Client: The target is a small acid-soluble spore protein: MRKKKELTEAEKRDLAMKYEVAEELGLLEKVERYGWRGLTSRESGRIGGIMGTRKTAERKRTEADKVDRVDT

The starting binder is a nanobody: QVQLVESGGGMVQPGGSLRLSCAASGFTLGIYFMSWVRRAPGKGPEWVSTISPVVDITYYADSVKGRFTISRDNAKNTLYLQMNSLKPEDTALYYCARTKLLRSGGYTFTHWGQGTQVTVSS

The predicted pose of the binder on its target:
Amino acid sequence: MRKKKELTEAEKRDLAMKYEVAEELGLLEKVERYGWRGLTSRESGRIGGIMGTRKTAERKRTEADKVDRVDT
Amino acid sequence: QVQLVESGGGMVQPGGSLRLSCAASGFTLGIYFMSWVRRAPGKGPEWVSTISPVVDITYYADSVKGRFTISRDNAKNTLYLQMNSLKPEDTALYYCARTKLLRSGGYTFTHWGQGTQVTVSS
Repeated sequence: MRKKKELTEAEKRDLAMKYEVAEELGLLEKVERYGWRGLTSRESGRIGGIMGTRKTAERKRTEADKVDRVDT
Repeated sequence: QVQLVESGGGMVQPGGSLRLSCAASGFTLGIYFMSWVRRAPGKGPEWVSTISPVVDITYYADSVKGRFTISRDNAKNTLYLQMNSLKPEDTALYYCARTKLLRSGGYTFTHWGQGTQVTVSS
């Protein structure tokens, strides 16, 4: 069986980013209620575009930088 | 309306353990970044731990690595913090927070609970 019960590290980060971008665009409630298929092609395209931009920017910080400092 | 309610705090001796819970309502906890943040007396907020949406990637402050474990139960819509090997410096009000990842590399917290007190002393 090739089914995977586990994603690669890259796939996990991409999936986490997808939810993050949906929240920033105000779409996460729609995803929560209707699933990803509930988004229009335009909405899905916006998410994909922002994800592509963020991956290209390469997060110039390590994973440690990502979680190092959190103040509110 | 988003609501977060922390519980499970108390007094414990150094070396002891506690498990904190955070019951979420009004949103699906499992699709958001969620964090524990603590505030010691006379100090500002200190980030403790974060768990990612869906895939449960976990992150910890250096001061708690190896001693604390963040987790969640999506069926119960509840976040947890297992705290082992507690030290007096862990004494604080512990908050569960819905978290947003900043592009600059930090976190911001959009919703908070009331906090649950943890006191570690002999």

How does it sit?

Consultant: Every structure and binding effect here is predicted by computation, not measured. Numbering runs sequentially along each chain, without an antibody scheme.

In the binder's CDR1 loop, T28 hydrogen-bonds to target E32, while I31, Y32 and F33 cover target Y19, E20, L28 and E32. In CDR2, P53 and V54 rest on target Y19, and V55 and I57 meet target K12. In CDR3, L101 touches target E20, and R103 forms a salt bridge with target E24. Framework W47 contacts target V67.

Client: What does the replacement L101R do?

Consultant: Predicted affinity rises. Like leucine, this CDR3 arginine lies against target E20. Its positive charge probably suits that acidic neighbor enough to offset the nearby target R61. This variant becomes the parent, the design that further replacements build on.

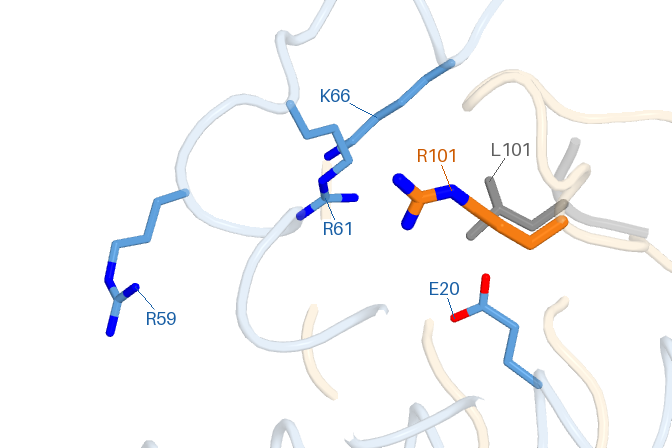
L101R near target E20, R59, R61 and K66, with the old side chain gray, the new one orange and target residues blue. Each close-up shows one of several predicted models, with close polar atoms joined by dashes; the text goes by what most predictions agree on, which may be fewer bonds.

Client: And S52V with K100E?

Consultant: Predicted affinity falls sharply, so the parent stays. S52 in CDR2 grazes target A16 and K100 in CDR3 rests on target E23, but the variant cannot be placed reliably. Glutamate facing glutamate suggests repulsion, though either replacement could be responsible.

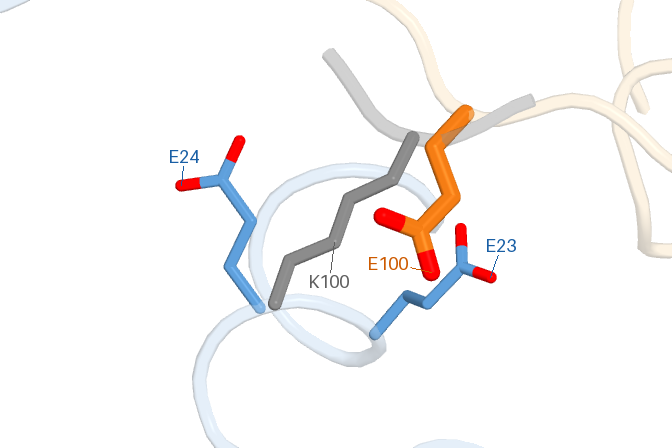
K100E beside target E23 and E24.

Client: What about R103S?

Consultant: Predicted affinity holds about level, and the parent keeps R103. Serine gives up the salt bridge to target E24 but touches target R54 without opposing its charge, while binder K100 picks up contact with E24. These effects may cancel.

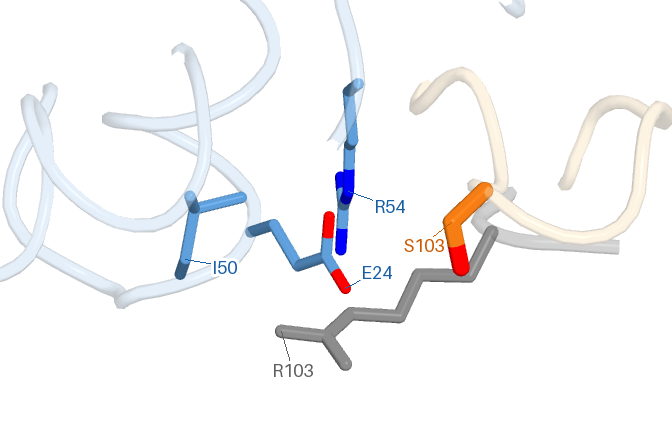
R103S with target E24, I50 and R54.

Client: How does T99V fare?

Consultant: It raises predicted affinity and is carried forward. Either side chain at this CDR3 position only brushes target E23, so direct contact explains little. Binder P53 gains contact with target A16, and binder R101 with target R54, suggesting that valine subtly changes how the loops sit.

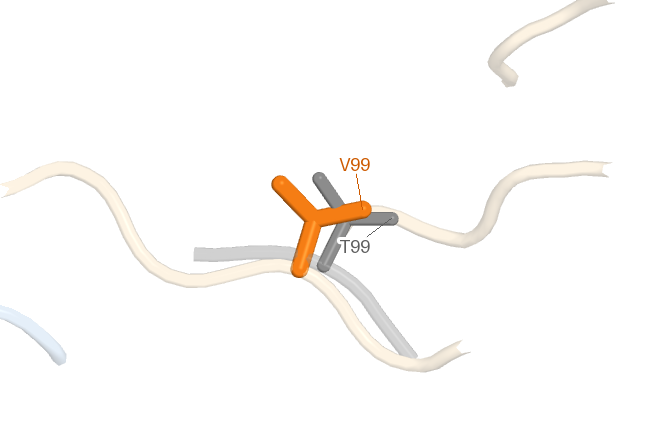
T99V, with no target residue close enough to draw.

Client: And Y107R together with F109Y?

Consultant: Predicted affinity rises, and both CDR3 replacements join the parent. Y107's hydrogen bond to target E20 disappears, and neither new residue touches the target steadily. The pose shifts: binder R101 leaves E20, while binder K100 gains a hydrogen bond to the backbone of target E23. The benefit may be indirect, and neither replacement can be credited alone.

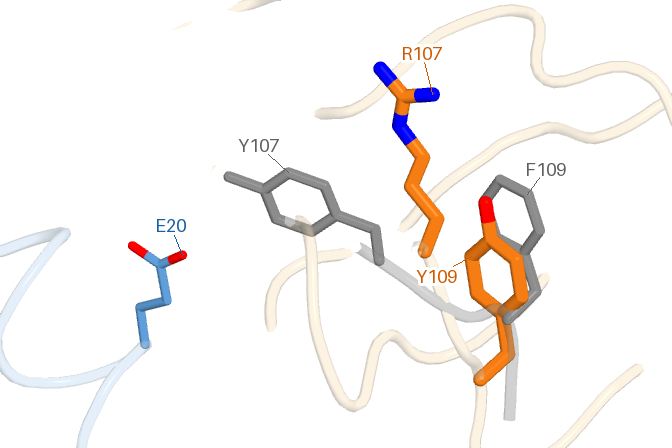
Y107R and F109Y with target E20.

Client: What happens with F33R?

Consultant: There is little change in predicted affinity, so F33 stays. Its CDR1 ring lies on target A16 and E20, whereas arginine forms salt bridges with target E20 and D68. The binder shifts, gaining framework contacts with target D68 and V70 but losing K100's hydrogen bond, apparently an even trade.

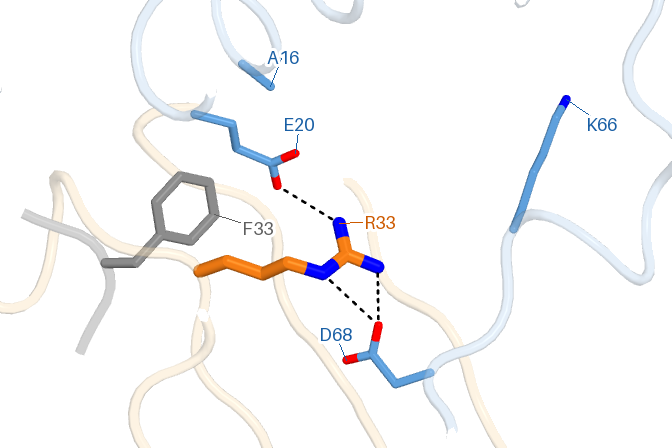
F33R among target A16, E20, K66 and D68.

Client: And P53W?

Consultant: Predicted affinity falls steeply, and the parent stands. The compact CDR2 proline sits against the ring of target Y19. Tryptophan may fit poorly or alter the loop's shape, but the variant has no dependable pose to show which.

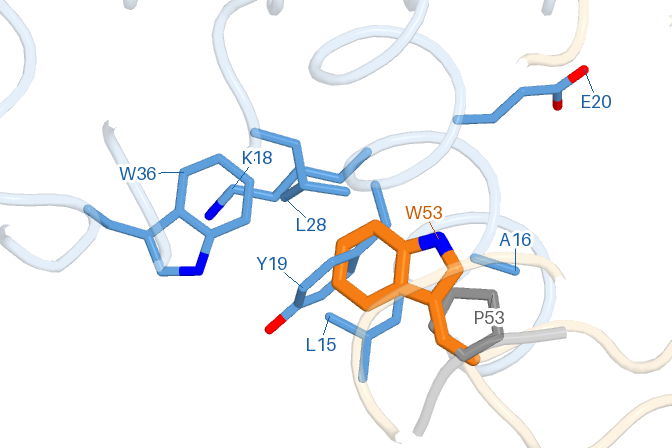
P53W laid onto the parent's pose, with target residues including A16, Y19, E20 and L28.

Client: What if F33R comes with P53Y?

Consultant: Predicted affinity is about unchanged, and neither is kept. In a shifted pose, Y53 spreads over target A16, Y19, E20, E23 and L28 and hydrogen-bonds to E23, while R33 pairs with target D68. Binder K100 loses its hydrogen bond. A large residue can thus fit at 53, at least alongside R33, perhaps because its new contacts repay the losses.

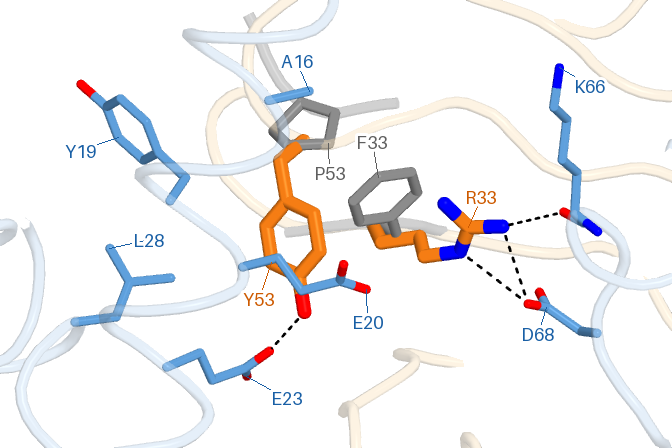
P53Y and F33R near target Y19, E20, E23 and D68, with the old binder laid onto the new pose.

Client: How about P53N?

Consultant: It brings a large fall in predicted affinity and is dropped. Asparagine hydrogen-bonds to the backbone of target A16 instead of resting on target Y19, and the shifted binder loses K100's hydrogen bond. The new polar contact seems a poor substitute.

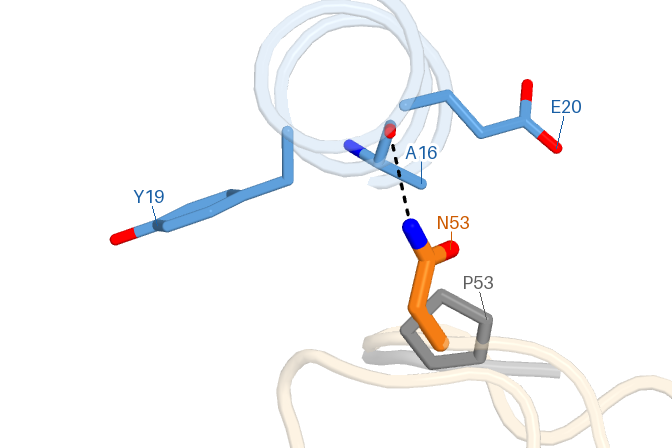
P53N with target A16, Y19 and E20, the old binder laid onto the new pose.

Client: And P53M?

Consultant: Predicted affinity falls far below the parent's, so proline remains. No trustworthy pose emerges to compare with proline's contact on target Y19. Being hydrophobic is apparently not enough, and proline's restraint on the backbone may matter.

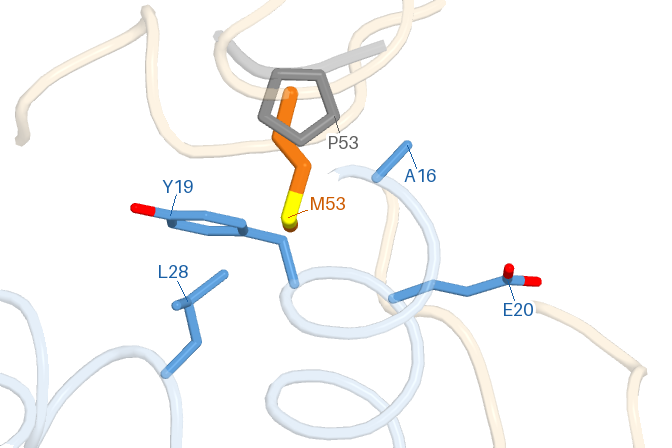
P53M laid onto the parent's pose, beside target A16, Y19, E20 and L28.

Client: What do Y32H and L102E do?

Consultant: Together they lower predicted affinity greatly, leaving the parent in place. In CDR1, Y32 touches target E23 and L28 and hydrogen-bonds to target E32; histidine keeps only L28. In CDR3, L102 skims target E20, while glutamate finds no lasting contact. The pose moves, breaking binder R98's salt bridge to target E29. Lost tyrosine contacts or added negative charge near an acidic surface could be to blame.

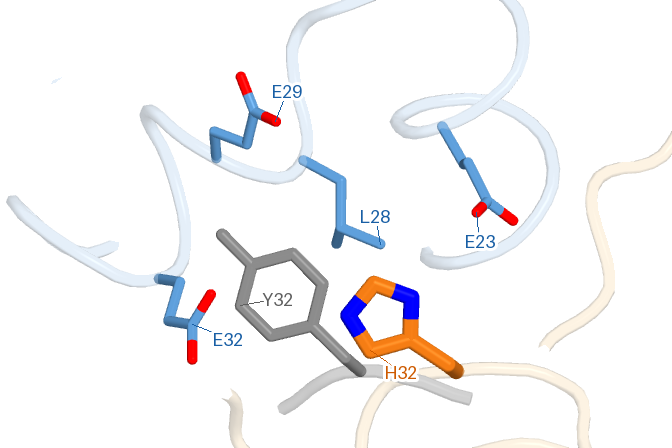
Y32H with target E23, L28, E29 and E32.

Client: And F27I with K100H?

Consultant: Predicted affinity falls heavily, and both are discarded. CDR1 position 27 hardly reaches target E32 either way. K100 lies along target E23 and E24 and bonds to E23's backbone, whereas the shorter, mostly neutral histidine only grazes them in a shifted pose. That is a plausible cause, though F27I may contribute.

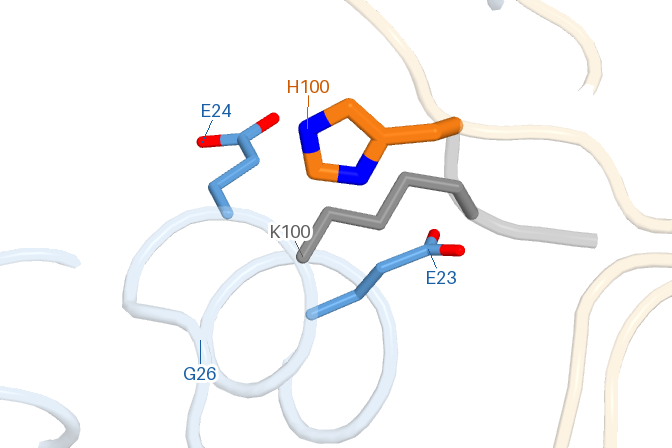
K100H near target E23, E24 and G26.

Client: How do T28R and V99T fare?

Consultant: The fall in predicted affinity is large, so the parent is retained. In CDR1, R28 keeps the backbone hydrogen bond to target E32 but loses threonine's side-chain bond. V99T undoes an earlier gain while still just brushing target E23, and binder K100's hydrogen bond also goes. Both replacements may carry a cost.

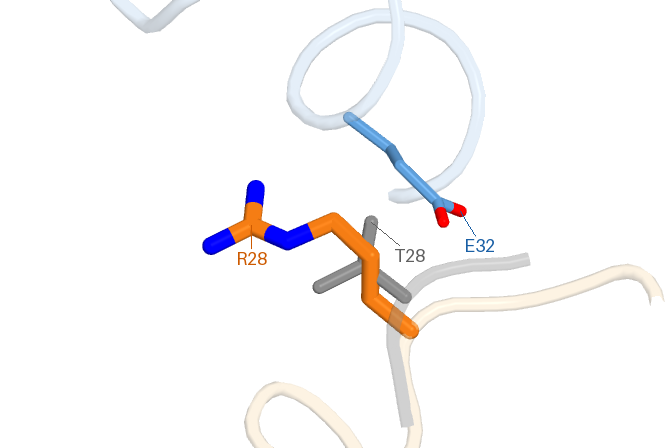
T28R beside target E32.

Client: What about F33K?

Consultant: Predicted affinity stays roughly where it is, and F33 remains. Lysine gives up target A16 for salt bridges to target E20 and D68. As with arginine, the pose shifts and K100's hydrogen bond is lost, possibly cancelling the benefit.

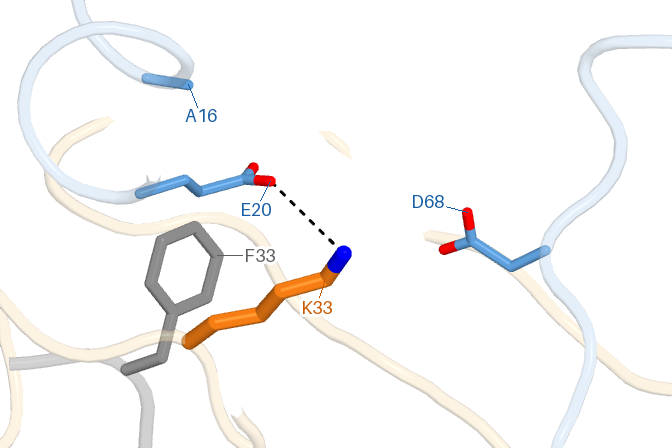
F33K with target A16, E20 and D68.

Client: And F33L?

Consultant: Predicted affinity hardly moves, and the parent is unchanged. Leucine keeps contact with target E20, while binder P53 reaches target A16 in a shifted pose that also lacks K100's hydrogen bond. An aromatic ring appears optional here.

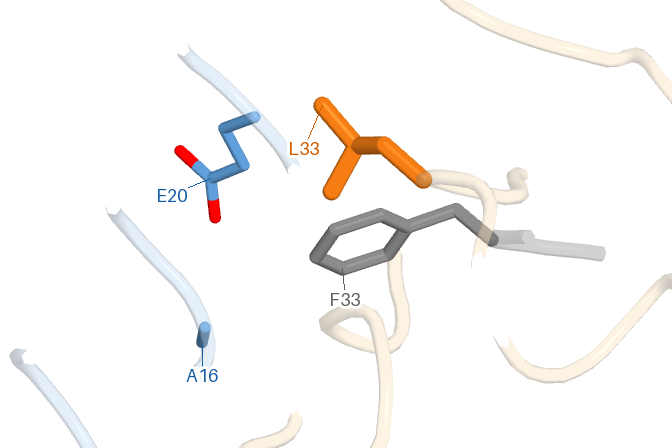
F33L beside target A16 and E20.

Client: What comes of R98K with T110S?

Consultant: Predicted affinity falls sharply, so neither CDR3 replacement is adopted. R98's salt bridge to target E29 and T110's light touch on target E23 both vanish, and binder K100 and R101 lose contact with target E24. Lysine keeps the charge, so arginine's reach and geometry may matter, but T110S could share the blame.

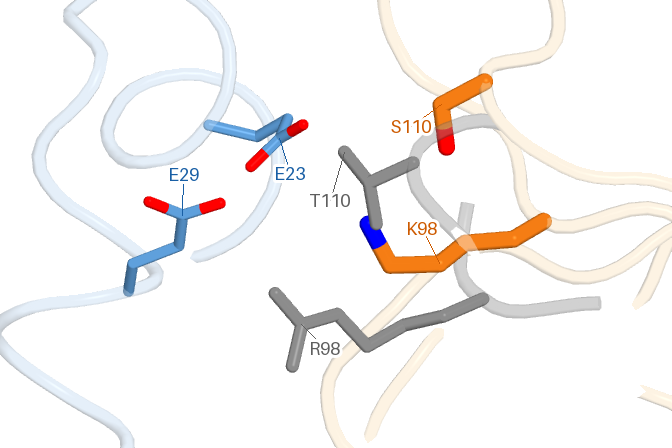
R98K and T110S with target E23 and E29.

Client: Which design is best overall?

Consultant: The one carrying T99V, L101R, Y107R and F109Y: QVQLVESGGGMVQPGGSLRLSCAASGFTLGIYFMSWVRRAPGKGPEWVSTISPVVDITYYADSVKGRFTISRDNAKNTLYLQMNSLKPEDTALYYCARVKRLRSGGRTYTHWGQGTQVTVSS

Its predicted affinity is far above the starting design's, with moderate confidence in the modelled interface.

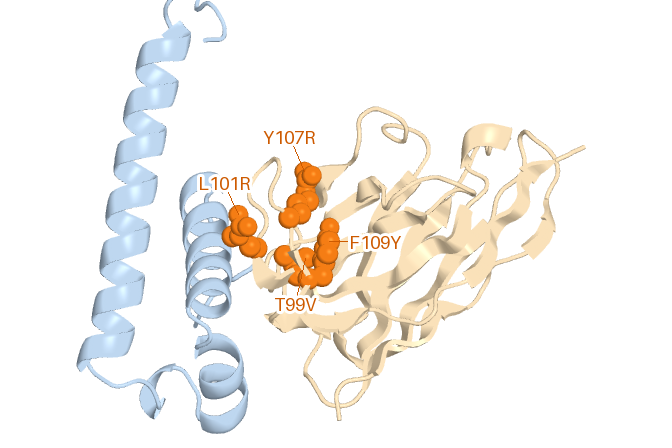
The final complex, target pale blue and binder pale orange, with side chains that differ from the start as orange spheres.

Client: So what does this target want from a binder?

Consultant: The predictions favor nonpolar contact around target L15, Y19 and L28, with hydrogen-bond donors and positive charges facing the neighboring glutamates. Binder I31, P53 and V54 cover Y19, while V55 and I57 meet target K12. Binder T28 and Y32 offer hydroxyls to target E32. In CDR3, long basic side chains suit the surface: R98 at target E29, K100 at target E23 and E24, and R101 at E24. Valine is favored at 99, as is the pair R107 and Y109, despite little direct contact.

Binder position 33 accepts phenylalanine, leucine, lysine or arginine, and 103 tolerates serine, so extra salt bridges need not raise predicted affinity. The predictions argue against tryptophan, asparagine or methionine at 53. Less certainly, since those replacements come in pairs, they disfavor acidic residues at 100 and 102 and disturbing T28, Y32, R98 or K100.